Scientist: How does the starting antibody Fv sit on its target, a bacterial protein containing a CdiA C-terminal tRNA nuclease domain?

Target: MAKSKGKILPNGVVLENHEMATVVFLTELGYDIELIPPSRIEGLRSPDIRMLEIAWEIKTPKGSSRWTIENQFRRAVKQSSHLVFDARRLKMPSGKIIREVSKQFYHFKGIKRLMLITKQGDLVDFEK

Starting design: VH: DVQLQESGPGLVKPSQSLSLTCTVTGYSITSGRNWNWIRQFPGNELEWMGYIRFTGYVYYNPSLKSRISITRDTSKNQFFLQLNPVTTEDTATYYCARPSPNSLQPAYWGQGTLVTVSA VL: DIKMTQSPSLMSASPGEKVTMTCSASSSVDEVYWYQQKPRSSPKPWIYLVDMKASGVPARFSGSGSGTSYSLTISSMEAEDAATYYCQQKNKRRYTFGAGTKLEIK

Colleague: Numbering runs sequentially along each chain. The heavy-chain loops cover the target strand from Asp122 to Glu127 and a patch around Tyr31, while the light chain meets the helix bearing Ser94, Ile98 and Arg99. Every structure and binding effect here is computed, not measured.

Scientist: What does heavy-chain P101M + light-chain M52Q do?

Colleague: Pro101, in CDR-H3, grazes target Tyr106 and Asp125 through Glu127, and Met52 rests on target Arg99. Computed binding goes down sharply, leaving no reliable pose. Proline may brace the loop, but either mutation could be responsible.

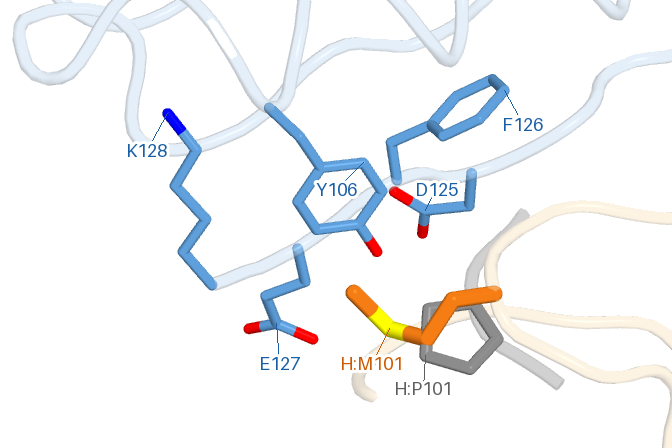
Heavy-chain P101M near target Tyr106 and Asp125 to Lys128, with the old side chain gray, the new orange and the target blue. Here and below, any dashes link polar atoms that lie close in one sampled model; the text follows the consensus of the predictions, so the two can differ.

Scientist: And heavy-chain N102V + light-chain E31Y?

Colleague: Asn102 lies against target Tyr106 and Phe126, and Glu31 hydrogen-bonds to target Ser94. Computed binding goes far down, with no trustworthy placement. Valine's branching or tyrosine's bulk might fit poorly.

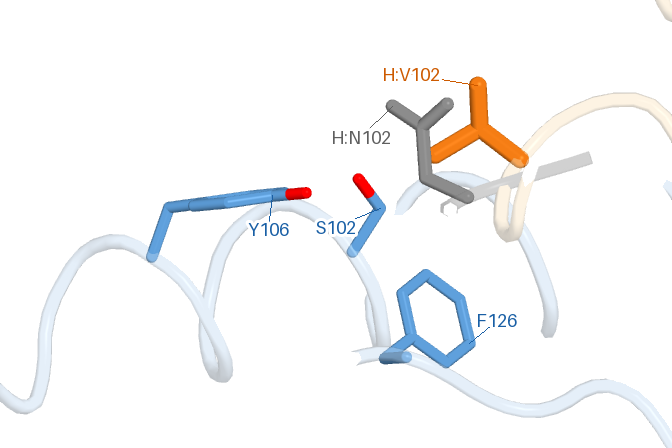
Heavy-chain N102V beside target Ser102, Tyr106 and Phe126.

Scientist: How about heavy-chain L104F + light-chain L49P?

Colleague: Leu104 contacts target Asp122 and Val124. Leu49 touches target Ile98, its backbone bonding to Arg99. Again computed binding goes down steeply and the pose is uncertain. Phenylalanine may crowd the strand, or proline distort CDR-L2.

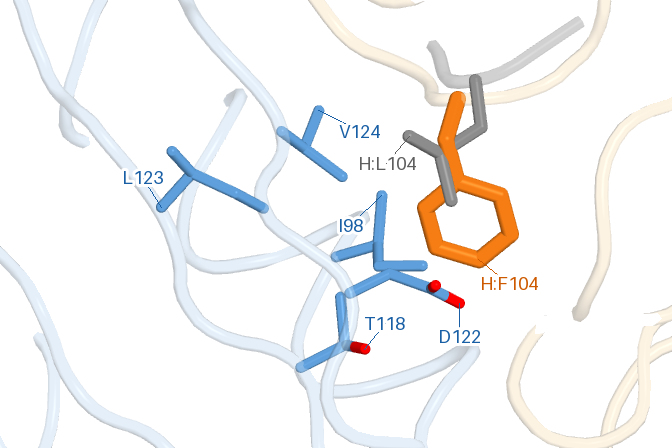
Heavy-chain L104F near target Ile98, Asp122 and Val124.

Scientist: Light-chain Arg93 hydrogen-bonds to the target's Gly121 backbone. What about R93Y?

Colleague: Computed binding is essentially unchanged. Tyrosine finds no lasting contact, and heavy-chain Asn102 leaves target Tyr106, so both interactions seem dispensable. We keep the starting design.

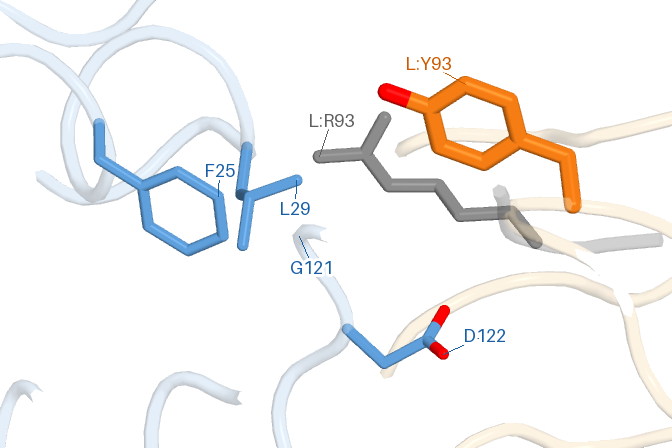
Light-chain R93Y near target Gly121 and Asp122.

Scientist: Then heavy-chain P101Y + light-chain R93S, replacing that lightly touching proline and the same arginine?

Colleague: Computed binding goes down heavily, without a dependable pose. Since Arg93 tolerates tyrosine, suspicion falls on losing the proline, though serine isn't tested alone.

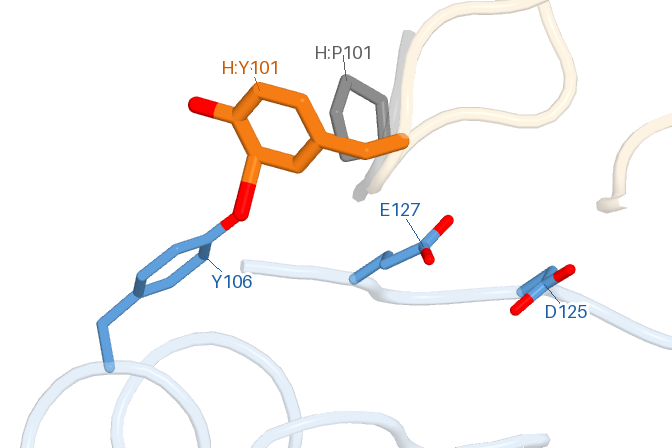
Heavy-chain P101Y near target Tyr106, Asp125 and Glu127.

Scientist: What of heavy-chain P101Q + N102V, the neighbours facing target Tyr106 and Phe126?

Colleague: Computed binding goes far down, and no convincing pose emerges. Every Pro101 replacement fares badly, hinting that loop shape matters, but each comes with another mutation.

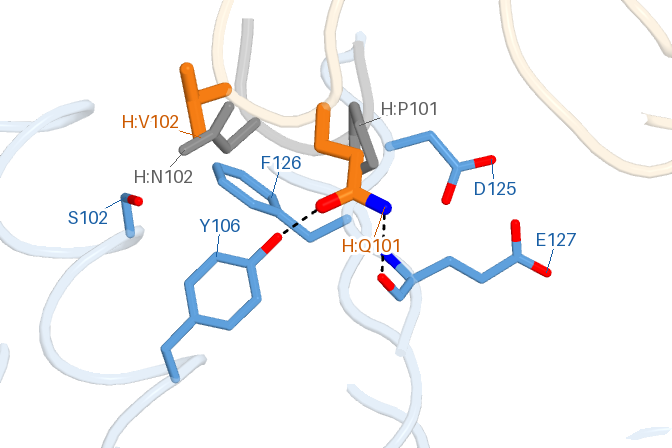
Heavy-chain P101Q + N102V beside target Tyr106 and Asp125 to Glu127.

Scientist: Suppose heavy-chain N102F alone puts a ring where asparagine meets those target aromatics?

Colleague: That suffices to send computed binding sharply down and leave the pose unresolved. Aromatic neighbours don't guarantee room for another ring, and space here is probably tight.

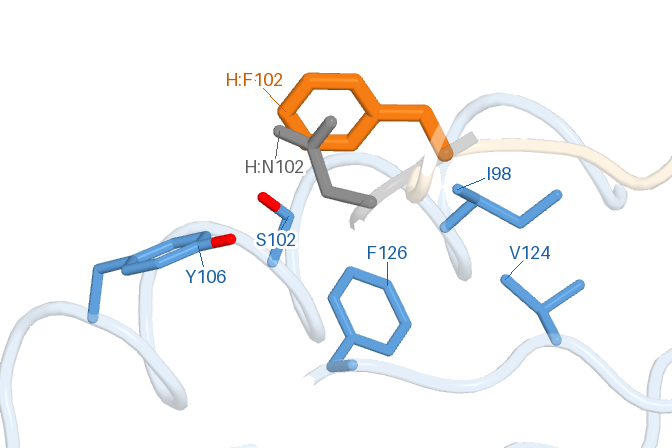
Heavy-chain N102F among target Tyr106, Val124 and Phe126.

Scientist: Light-chain Asp30 sits against target Ser94 and hydrogen-bonds to its backbone. How does D30T fare?

Colleague: Computed binding goes down, with no secure pose. Aspartate may suit the start of this helix, where exposed backbone amides welcome negative charge.

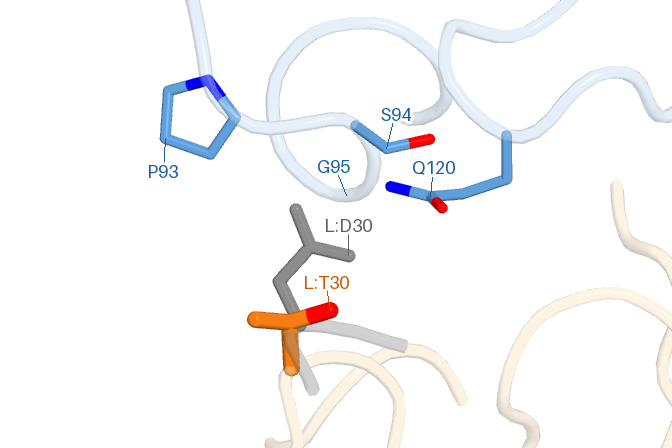
Light-chain D30T near target Pro93, Ser94 and Gly95.

Scientist: And heavy-chain F54E? That CDR-H2 ring nestles against target Tyr31, Leu52 and Met115.

Colleague: Computed binding goes up substantially, making this candidate the best design so far. Glu54 still leans on target Tyr31, now hydrogen-bonds to it, and forms a salt bridge with Arg113. The patch looks greasy, but satisfying its polar groups apparently matters more. Heavy-chain Arg53 also takes over the salt bridge to target Asp125 from Arg33, and light-chain Tyr95 gains a bond to target Asp122.

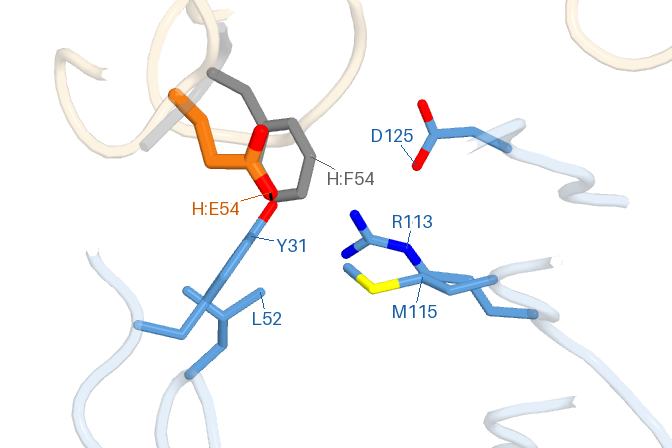
Heavy-chain F54E among target Tyr31, Leu52, Arg113 and Met115.

Scientist: On that design, what does heavy-chain R53I + light-chain Y95L do?

Colleague: Besides pairing with target Asp125, Arg53 hydrogen-bonds to Tyr31 and lies along Leu123, while Tyr95 has its Asp122 bond. Computed binding goes down greatly. Ile53 merely touches target Leu29 and Tyr31, and Leu95 holds nothing steadily. The lost polar links probably explain it.

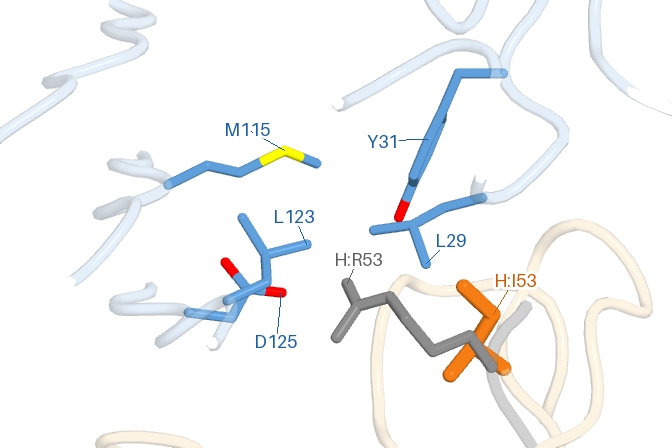
Heavy-chain R53I near target Leu29, Tyr31, Leu123 and Asp125.

Scientist: What about heavy-chain R53F + light-chain N91Y, changing that arginine and an asparagine skimming target Ser94 and Gln120?

Colleague: Here too computed binding goes far down. Phe53 contacts target Leu29, Tyr31 and Leu123 but cannot pair with Asp125, and Tyr91 only brushes Gln120. Heavy-chain Arg33 also loses its salt bridge to target Glu127. Nonpolar contact seems a poor substitute for charge pairing.

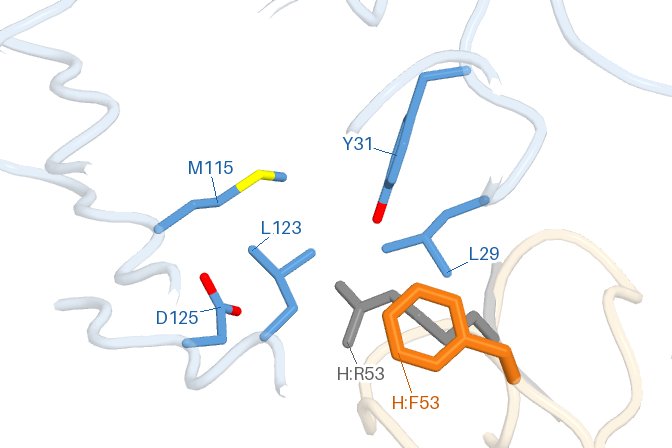
Heavy-chain R53F near target Leu29, Tyr31, Leu123 and Asp125.

Scientist: And light-chain E31D + N91Y?

Colleague: Glu31 bonds to target Ser94 and rests against Ile98, while Asn91 is peripheral. Computed binding goes down. Asp31 hardly reaches the helix, Tyr91 has no stable partner, and light-chain Asp30 loses a bond to the target's Gly95 backbone. Shorter reach may hurt, though tyrosine could contribute.

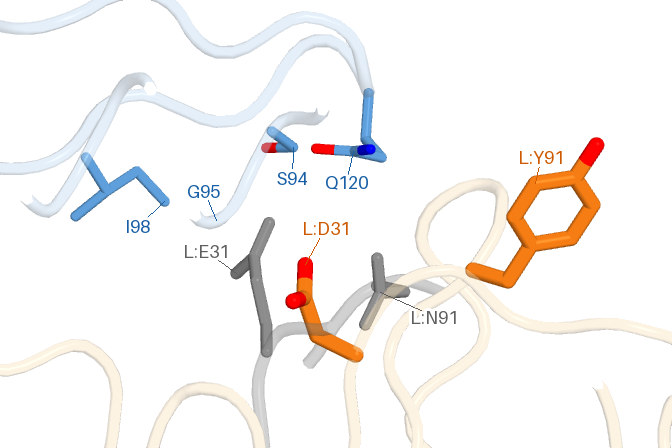
Light-chain E31D + N91Y near target Ser94, Gly95, Ile98 and Gln120.

Scientist: How does heavy-chain R33Y + N102G come out?

Colleague: Arg33, in CDR-H1, touches target Asp125 and pairs with Glu127. Asn102 contacts target Tyr106, bonding through its own backbone. Computed binding goes up, and both mutations join F54E in the best design so far. Tyr33 lies over target Asp125 and Glu127, hydrogen-bonding to the first through its backbone and also to the second. Gly102 bonds backbone to backbone with target Asp125, as heavy-chain Gly56 now does with target Lys3. Glycine may allow a closeness that valine and phenylalanine prevent, but neither mutation can take sole credit.

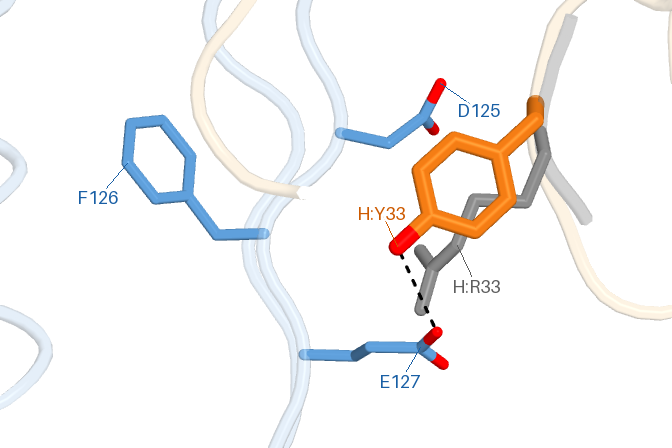
Heavy-chain R33Y beside target Asp125, Phe126 and Glu127.

Scientist: From there, what about heavy-chain N34K + R53H?

Colleague: Asn34 grazes target Leu123 and Asp125. Arg53 retains its links to both and to Tyr31, despite the target's positive Arg113 nearby. Computed binding goes down. Lys34 bonds to the target's Leu123 backbone, but His53 only touches Tyr31. As with isoleucine and phenylalanine, losing the Asp125 salt bridge is the likely cost.

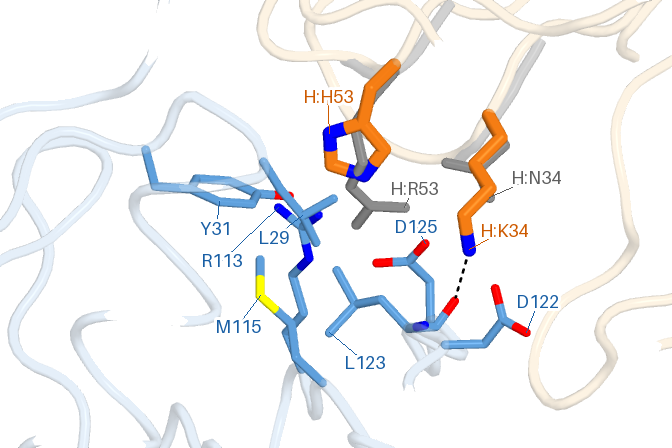
Heavy-chain N34K + R53H near target Tyr31, Arg113, Leu123 and Asp125.

Scientist: Heavy-chain Ser100 scarcely meets target Asp125. What does S100Y change?

Colleague: Computed binding stays level, so serine remains. Tyrosine makes equally little contact, and its bulk apparently goes unused.

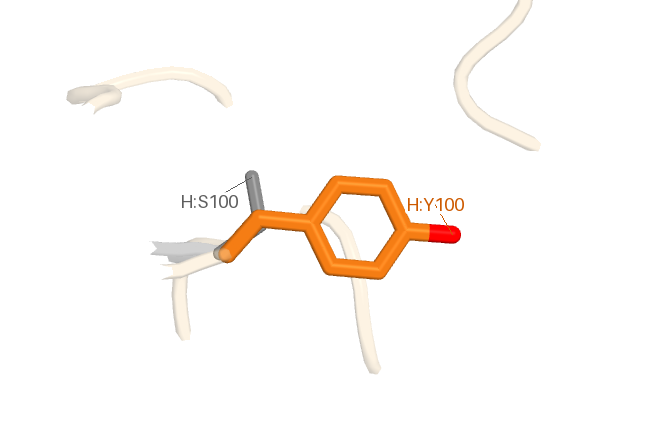
Heavy-chain S100Y, with no target residue close enough to draw.

Scientist: And heavy-chain T55V? The threonine bonds to the target's Leu29 backbone and contacts Gly30 and Tyr31.

Colleague: There's no real shift in computed binding, and threonine stays. Val55 still touches target Tyr31, and its backbone bonds to Lys3 as heavy-chain Gly56 lets go. The similar shape may be enough.

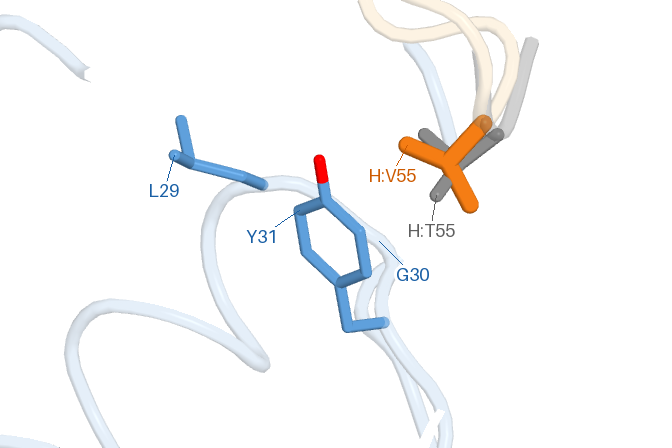
Heavy-chain T55V beside target Leu29, Gly30 and Tyr31.

Scientist: What about heavy-chain Y27F, where tyrosine both rests on and hydrogen-bonds to target Glu127?

Colleague: Computed binding holds about steady, so the mutation isn't kept. Phe27 preserves the ring contact, suggesting the hydroxyl adds little. Elsewhere, heavy-chain Pro101 settles against target Phe126, and light-chain Glu31 loses its bond to target Ser94.

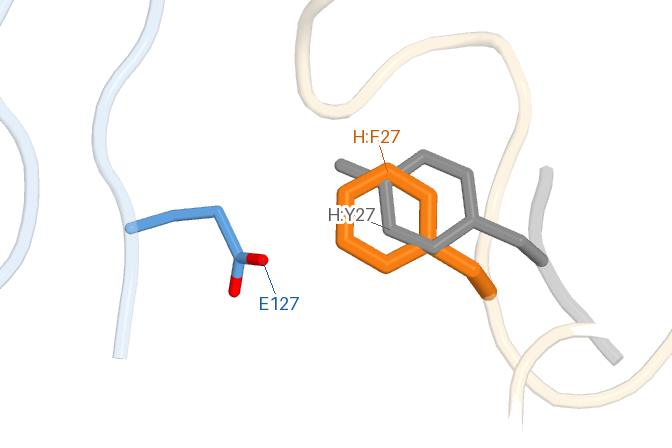
Heavy-chain Y27F beside target Glu127.

Scientist: Which design comes out best overall?

Colleague: The one carrying heavy-chain R33Y + F54E + N102G. Its computed binding is far above the start, with a confidently modelled interface.

Final design: VH: DVQLQESGPGLVKPSQSLSLTCTVTGYSITSGYNWNWIRQFPGNELEWMGYIRETGYVYYNPSLKSRISITRDTSKNQFFLQLNPVTTEDTATYYCARPSPGSLQPAYWGQGTLVTVSA VL: DIKMTQSPSLMSASPGEKVTMTCSASSSVDEVYWYQQKPRSSPKPWIYLVDMKASGVPARFSGSGSGTSYSLTISSMEAEDAATYYCQQKNKRRYTFGAGTKLEIK

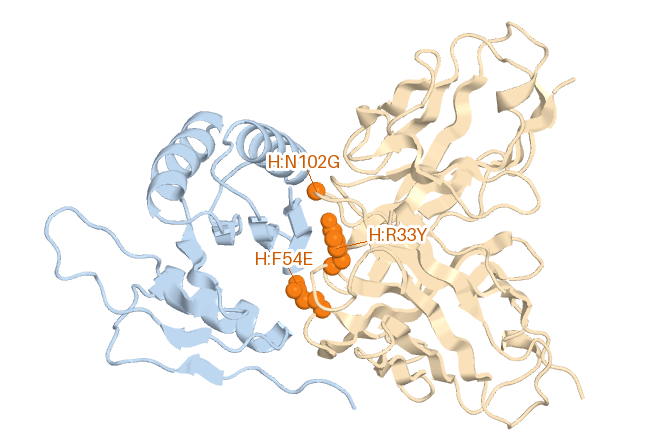
The final complex, with the target pale blue, the binder pale orange and side chains differing from the start as orange spheres.

Scientist: So what does this target want from a binder?

Colleague: The predictions favor complementary charges in CDR-H2: heavy-chain Glu54 for target Arg113 and Arg53 for target Asp125, both hydrogen-bonding to target Tyr31. Along the target strand, they favor heavy-chain Tyr33 together with Gly102, with Leu104 against target Asp122 and Val124. Heavy-chain positions 27 and 55 manage without their hydroxyls, and position 100 accepts a ring without benefit. In the light chain, the predictions favor leaving acidic Asp30 and Glu31 by the target's Ser94 helix, while Leu49 on target Ile98 and Lys90 paired with target Asp122 persist from the start. They argue against bulk at heavy-chain 102 and, less certainly because those mutations come in pairs, against replacing heavy-chain Pro101 or Arg53.